An arginine on one helix of the bacterial crossover junction endodeoxyribonuclease RuvC marks this target site, setting a positive charge beside the nonpolar side chains of a phenylalanine and a methionine. The starting design is an 85-residue minibinder that meets the site through its first helix. All structures and binding effects described here are computed, and only experiments could confirm them.

Target sequence: MIVLGVDPGSLATGYGVVSTGPVVRMLAGGVIRTRSQAPLAERLLTIYTSLTEVIAANDPDVMAVEALFNARNPRSSLILGHARGAILLAGAQAGLAVSEYAPREVKQAVTGNGAAAKEQVRFMVMRLLRLQQEPPLDQSDALAVALAHSGRAGRAYA

Starting binder: SYFAGMTPEEQKQEQFRIDLFNLVITYADRQEWYLREIEKTAAGVLSGKLPFDRKTRRKLIRLIRDVPHDKRMFFKELAELIAAQ

The two are predicted to dock like this:
């Protein structure tokens, strides 16, 4: 099974593609960056088209997305909601089933600690996927979402 | 697929072996993180690069507490894996 994990963000959206065989492996990963000064529609189009390209290149079976939580303020929540909408649209257009995971669920699944720092999550992502180079935090968070869905850590939580 | 050519019993046994190995390795990786963070924090305090203030003390206490908690969770998970066999 091939899982596309996505970490929605206002300026940077992380993605990671994971194969879930007996040994989990990263197939692809990156960060989709948009400029805060660009019109919203253009930023959403960038997210949508970039994810559509990732889906076409990797042929995932499912999309796993980090669930939206209240940001520090309502405006941040709304901006993340727009980005999440573009992500869900890309998955839906490709016919992918979408699974959602709370941040605490993802952290618990990958590190055993639902309150883990992002650096602890990245450390465990690197170990689980045997990465030789440290990924950007947004990419590691997206890979963590894919790992939470993949069942390597999820067997302990199912 | 990895399981191609195996009987149902062979697949169950191989899946258990994989799950056990992954459980142990993941626990070892989590413990390594805690020990590295404790060492890094203590070394920073001893070298003077990190102040031994309330924030640093709280971080160390949390890290030291997290080690035995993770060990208990590991043994719980291990028992559940064995019981499902």
């Amino acid at each position: 099974m091939i899982v596309l994990g996505v970490d929605p963000g206002s300026l940077a959206t992380g993605y990671g593609v994971v194969s879930t065989g007996p040994v989990v492996r990263m197939l692809a990963g990156g960060v989709i960056r948009t400029r805060s000064q660009a019109p919203l529609a253009e930023r959403l189009l960038t997210i949508y088209t970039s994810l559509t390209e990732v889906i076409a290149a990797n042929d995932p079976d499912v999309m796993a997305v980090e669930a939206l939580f209240n940001a520090r303020n309502p405006r941040s929540s709304l901006i993340l909601g727009h980005a999440r909408g573009a992500i869900l649209l890309a998955g839906a257009q490709a016919g992918l089933a979408v699974s959602e995971y709370a941040p605490r669920e993802v952290k618990q699944a990958v590190t055993g600690n639902g309150a883990a720092a992002k650096e602890q999550v990245r450390f465990m992502v690197m170990r689980l996927l045997r990465l030789q180079q440290e990924p950007p935090l947004d990419q590691s968070d997206a890979l963590a979402v894919a790992l939470a869905h993949s069942g390597r850590a999820g067997r302990a939580y199912a | 697929s990895y399981f191609a050519g195996m009987t149902p019993e062979e697949q169950k046994q191989e899946q258990f072996r994989i799950d056990l190995f992954n459980l142990v390795i993941t626990y070892a990786d989590r413990q390594e993180w805690y020990l590295r963070e404790i060492e890094k924090t203590a070394a920073g305090v001893l070298s003077g690069k990190l102040p031994f203030d309330r924030k640093t003390r709280r971080k160390l206490i949390r890290l030291i507490r997290d080690v035995p908690h993770d060990k208990r969770m590991f043994f719980k998970e291990l028992a559940e894996l064995i019981a499902a066999q």

The first step changes the binder's aspartate 19 to asparagine, aspartate 29 to serine and arginine 30 to leucine. Carrying these, the design probably binds far more weakly than the baseline, meaning the best design so far. Binder Asp29 originally forms a salt bridge with target Arg127, Arg30 rests against target Thr111 and Met124, and Asp19 has no stable contact. The variant cannot be placed reliably, so the cause stays open.

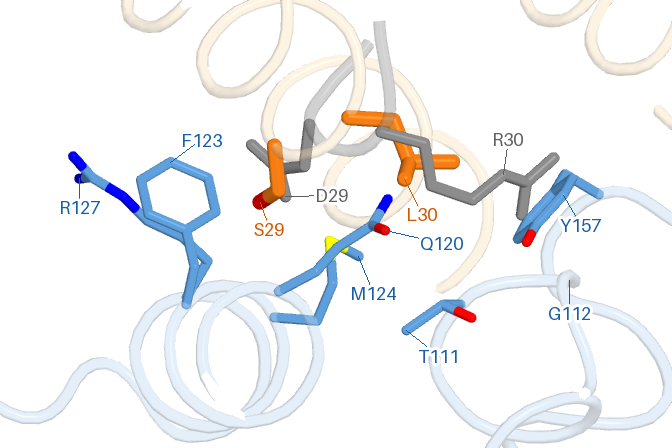
Aspartate 29 to serine and arginine 30 to leucine, with old side chains gray, new ones orange, and target residues including Thr111, Met124 and Arg127 blue. Each close-up shows one of several predicted models, with close polar atoms joined by dashes; some don't hold up in repeat predictions, and the text doesn't count them.

Next, aspartate 19 to glutamate, asparagine 22 to histidine and arginine 36 to leucine are examined. Predicted binding is greatly diminished. In the baseline, binder Asn22 grazes target Pro22, while Arg36 lies against target Phe123, near the like charge of Arg127. Leucine might be expected to ease that repulsion, but the combination has no dependable binding mode.

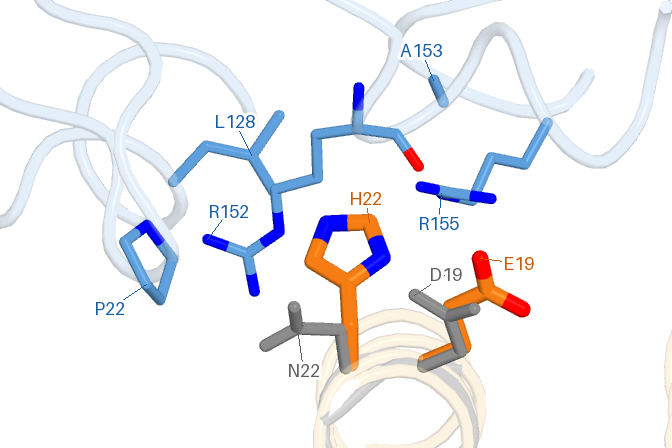
Asparagine 22 to histidine and aspartate 19 to glutamate, laid onto the baseline pose near target Pro22, Leu128 and Arg152.

The variant with glutamine 15 to asparagine, threonine 26 to serine and aspartate 66 to threonine probably binds much less strongly. Binder Thr26 only brushes target Met124 and Leu128, Asp66 skims target Asn113, and Gln15 has no lasting partner. Such light contacts do not explain why the variant's placement becomes uncertain.

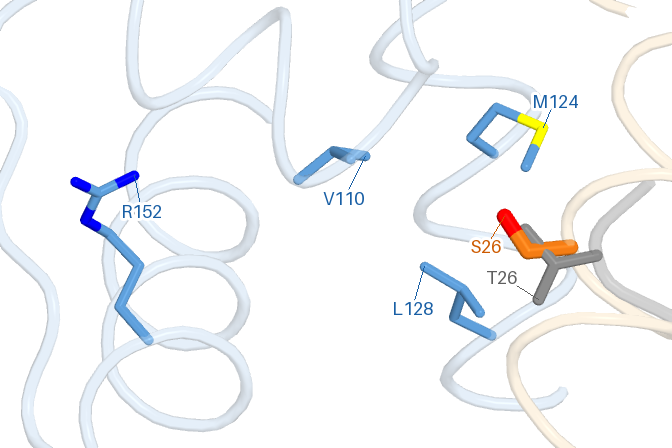
Threonine 26 to serine, beside target Val110, Met124, Leu128 and Arg152.

Changing aspartate 29 to alanine, aspartate 66 to asparagine and aspartate 70 to serine is likely to be highly beneficial for binding. Binder Ala29 gives up the salt bridge but still sits against target Met124 and Arg127. The binder shifts, and its Arg30 gains hydrogen bonds to the backbone of target Ala109, Val110 and Thr111. A smaller side chain at 29 may let the helix settle where arginine can reach backbone carbonyls. Binder Asn66 and Ser70 make no stable contact, though their contribution cannot be separated out. All three replacements enter the baseline.

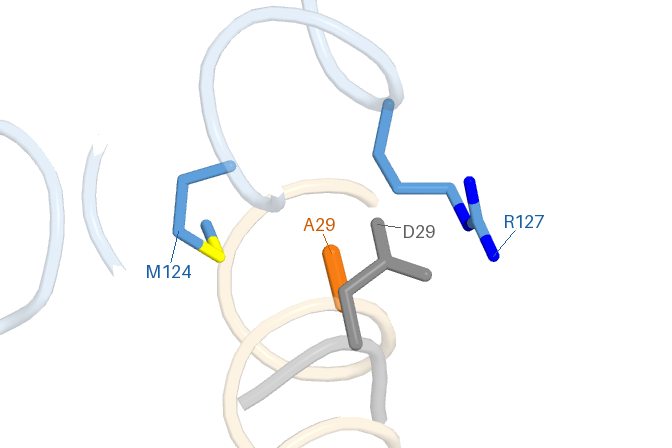
Aspartate 29 to alanine, beside target Met124 and Arg127.

With tyrosine 2 to lysine, tryptophan 33 to phenylalanine and proline 51 to lysine, the design is probably a weaker binder than the baseline. Binder Trp33 spans target Glu119, Gln120 and Phe123, whereas the smaller phenylalanine misses Glu119. Binder Lys2 hardly reaches target Pro22, on which the tyrosine rests, and position 51 stays out of contact. Reduced aromatic surface plausibly outweighs the new packing of binder Glu32 against target Arg127.

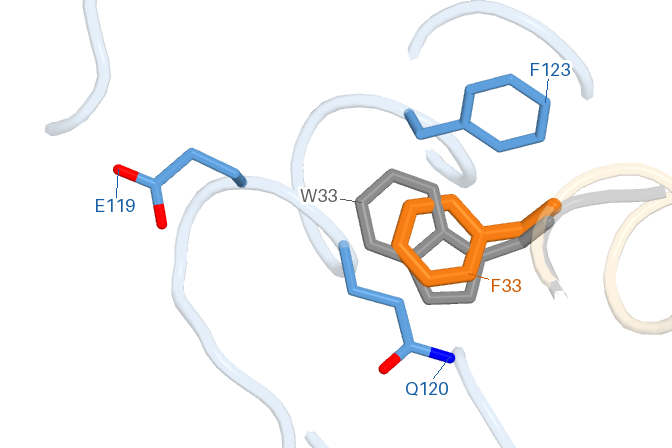
Tryptophan 33 to phenylalanine, with target Glu119, Gln120 and Phe123.

This step examines tyrosine 34 to histidine, arginine 36 to leucine and histidine 69 to tyrosine. Modelled binding is essentially unaffected, and the baseline stands. Binder His34 loses the tyrosine's hydrogen bond and close packing with target Gln120. Binder Leu36 keeps the contact with target Phe123 while removing a positive charge near Arg127, so a loss and a gain may cancel. Either ring at binder position 69 only grazes target Gly112.

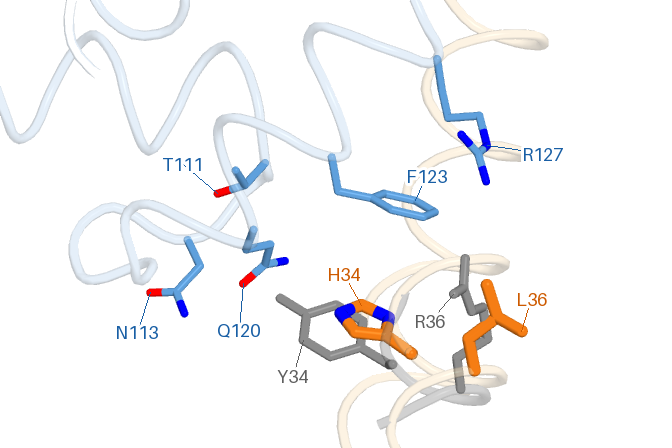
Tyrosine 34 to histidine and arginine 36 to leucine, near target Gln120, Phe123 and Arg127.

The variant combining isoleucine 25 to methionine, alanine 29 to arginine and histidine 69 to phenylalanine is predicted to bind far less strongly. It finds no convincing placement. Binder Ile25 and His69 have only marginal contacts in the baseline, but Ala29 lies directly against target Met124 and Arg127. Arginine there would plausibly crowd the interface and bring like charges together.

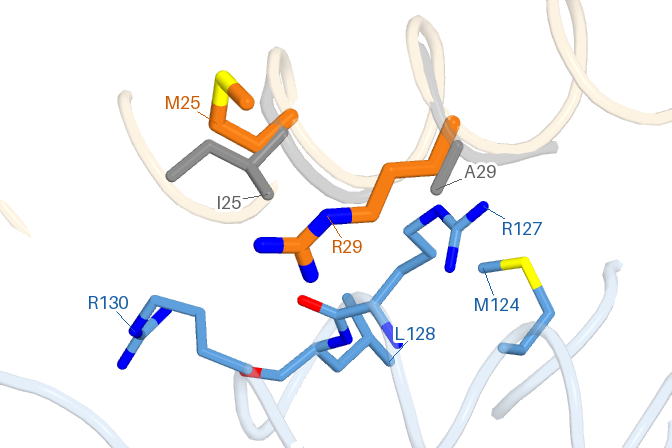
Alanine 29 to arginine and isoleucine 25 to methionine, overlaid on the baseline pose by target Met124, Arg127 and Leu128.

Taken together, phenylalanine 21 to arginine, glutamate 39 to methionine and lysine 71 to isoleucine are likely beneficial for binding. Binder Phe21 has no steady partner, whereas the long, polar Arg21 donates a hydrogen bond to the backbone of target Pro22. Binder positions 39 and 71 remain out of contact, and Tyr34 loses its packing against target Gln120 but keeps its hydrogen bond. The new backbone bond is the most evident explanation, although it is not tested alone. The three replacements are carried forward.

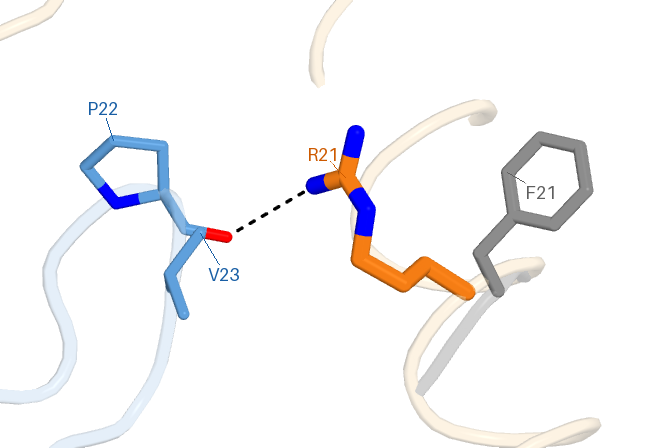
Phenylalanine 21 to arginine, beside target Pro22 and Val23.

Carrying tyrosine 2 to leucine, arginine 30 to serine and tryptophan 33 to asparagine, the binder is probably much weaker than this baseline. No trustworthy pose emerges. Serine is too short to reproduce the bonds from binder Arg30 to the target backbone, and asparagine lacks the broad ring that Trp33 lays against target Phe123. Either loss could matter, as could removing the tyrosine from target Pro22.

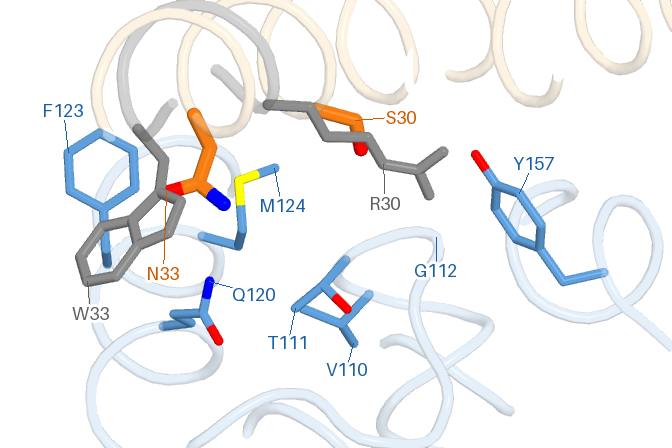
Arginine 30 to serine and tryptophan 33 to asparagine, near target Thr111, Gln120, Phe123 and Met124.

Here the replacements are isoleucine 25 to methionine, threonine 26 to isoleucine and arginine 30 to leucine. Computed binding is sharply diminished. The binder shifts, with Met25 and Ile26 both settling against target Leu128 and position 26 leaving target Ala153. Binder Leu30 still contacts target Thr111 and Met124, but its side chain cannot donate hydrogen bonds. This suggests that nonpolar packing is a poor substitute for the arginine's bonds to the backbone.

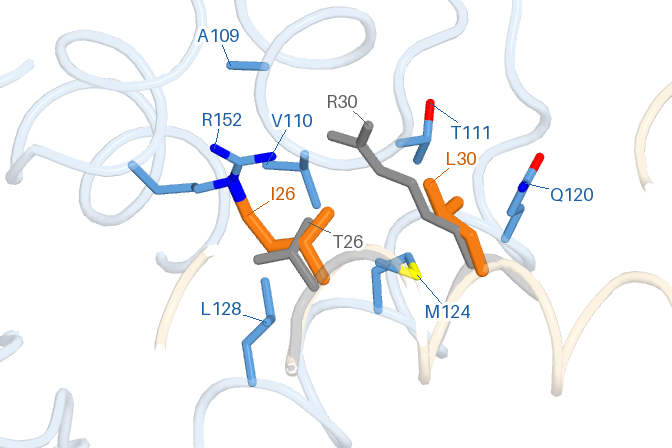
Arginine 30 to leucine and threonine 26 to isoleucine, with target Ala109, Val110, Thr111, Met124 and Leu128.

The variant with leucine 23 to methionine, glutamate 32 to asparagine and tyrosine 34 to glutamine probably binds far less strongly. In the baseline, binder Glu32 rests on target Phe123 and pairs with Arg127, Tyr34 hydrogen bonds to target Gln120, and Leu23 has no regular contact. Neutral asparagine cannot keep the salt bridge, which may contribute, but the variant's pose is too uncertain to tell.

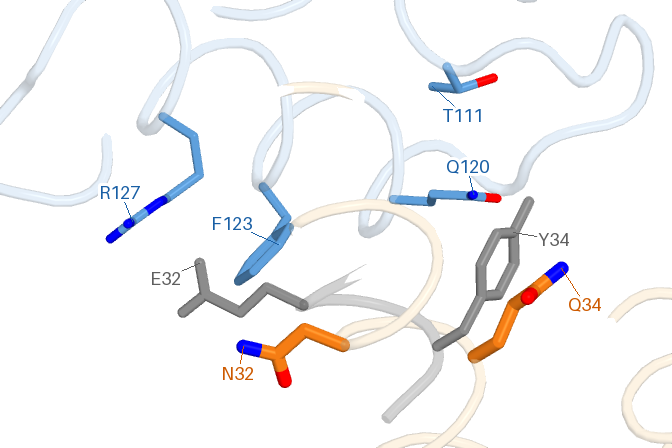
Glutamate 32 to asparagine and tyrosine 34 to glutamine, near target Gln120, Phe123 and Arg127.

Changing tyrosine 2 to arginine, isoleucine 18 to valine and glutamate 77 to phenylalanine is likely detrimental to binding. Binder positions 2 and 18 both still touch target Pro22, and position 77 stays off the target, so the contacts offer no clear explanation. An aromatic ring and the larger isoleucine may simply fit around the proline better.

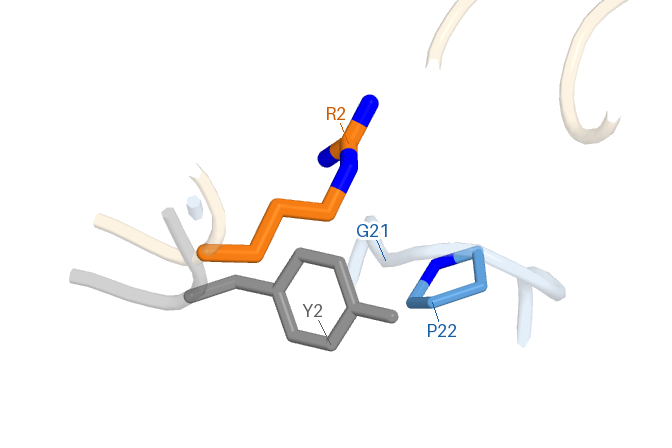
Tyrosine 2 to arginine, beside target Gly21 and Pro22.

With leucine 23 to glutamate, arginine 36 to lysine and glutamate 77 to arginine, the design is expected to be a weaker binder than the baseline. Binder Lys36 retains both the contact with target Phe123 and the like charge near Arg127, and neither other position engages the target. The cost may lie within the binder, perhaps in putting a charge where its leucine sits.

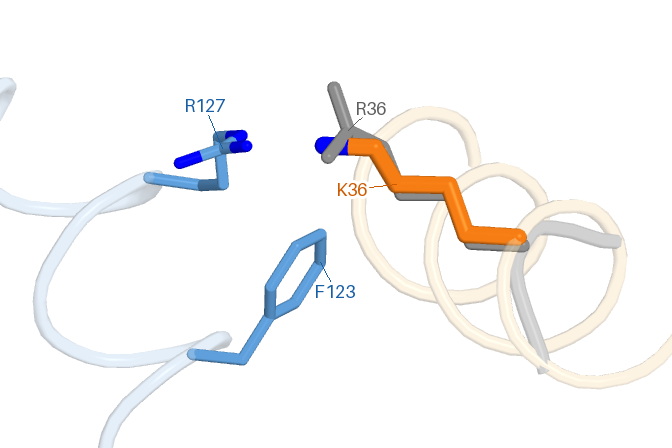
Arginine 36 to lysine, with target Phe123 and Arg127.

Alanine 29 to methionine, arginine 30 to leucine and glutamate 32 to leucine are examined together. Predicted binding falls steeply, and the binder has no well-defined position. The replacements add bulk against target Met124, remove the side chain that bonds to the target backbone and take away the acidic partner of target Arg127. Despite its nonpolar residues, this patch does not appear to reward hydrophobicity alone.

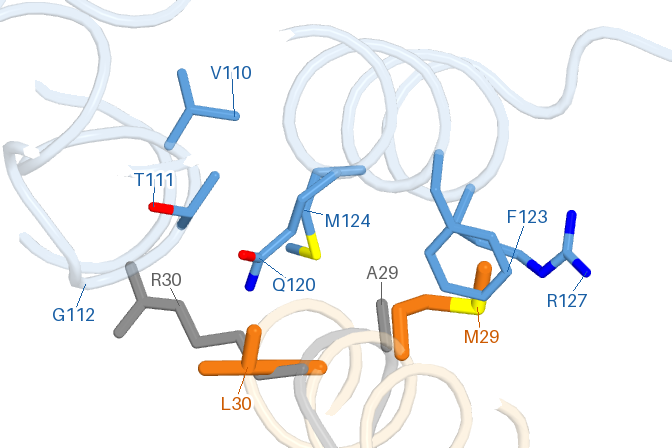
Arginine 30 to leucine and alanine 29 to methionine, superposed on the baseline pose near target Thr111, Met124 and Arg127.

The variant bearing isoleucine 18 to phenylalanine, glutamate 32 to aspartate and arginine 36 to lysine probably binds much less strongly. Binder Phe18 keeps target Pro22 and also reaches Thr20 and Val24. Binder Asp32 preserves the salt bridge to target Arg127, and Lys36 stays against target Phe123. These contacts do not account for the drop, though a bulkier ring or a shorter acid could strain the fit.

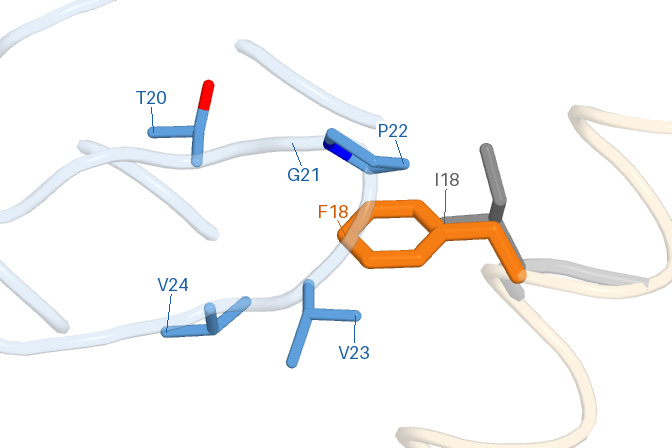
Isoleucine 18 to phenylalanine, along the target stretch from Thr20 to Val24.

The best design overall combines aspartate 29 to alanine, aspartate 66 to asparagine and aspartate 70 to serine with phenylalanine 21 to arginine, glutamate 39 to methionine and lysine 71 to isoleucine. It is predicted to bind far better than the start, with a confidently modelled interface.

Final binder: SYFAGMTPEEQKQEQFRIDLRNLVITYAARQEWYLREIMKTAAGVLSGKLPFDRKTRRKLIRLIRNVPHSIRMFFKELAELIAAQ

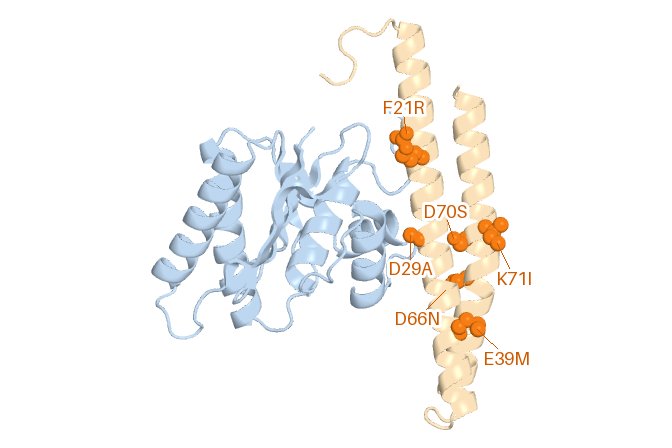
The final complex, with the target pale blue, the binder pale orange and side chains that differ from the start as orange spheres.

The predictions favor a binder whose first helix carries a small residue at 29, such as alanine, against target Met124 and Arg127, followed by an arginine at 30 that bonds to the backbone of target Ala109 through Thr111. They also favor glutamate at 32 to pair with target Arg127, and tryptophan at 33 to cover target Glu119, Gln120 and Phe123. Around target Pro22, the preferred arrangement is tyrosine at 2 and isoleucine at 18 for packing, with arginine at 21 reaching the backbone. Binder Tyr34 and Arg36 seem more negotiable, since one variant replaces both at no evident cost.

Because replacements always come in groups, each preference is an inference. On that footing, the predictions argue against bulk or positive charge at binder position 29, a smaller side chain at 33, and the loss of Glu32. They argue most consistently against giving up Arg30, even when the design gains nonpolar contacts in exchange.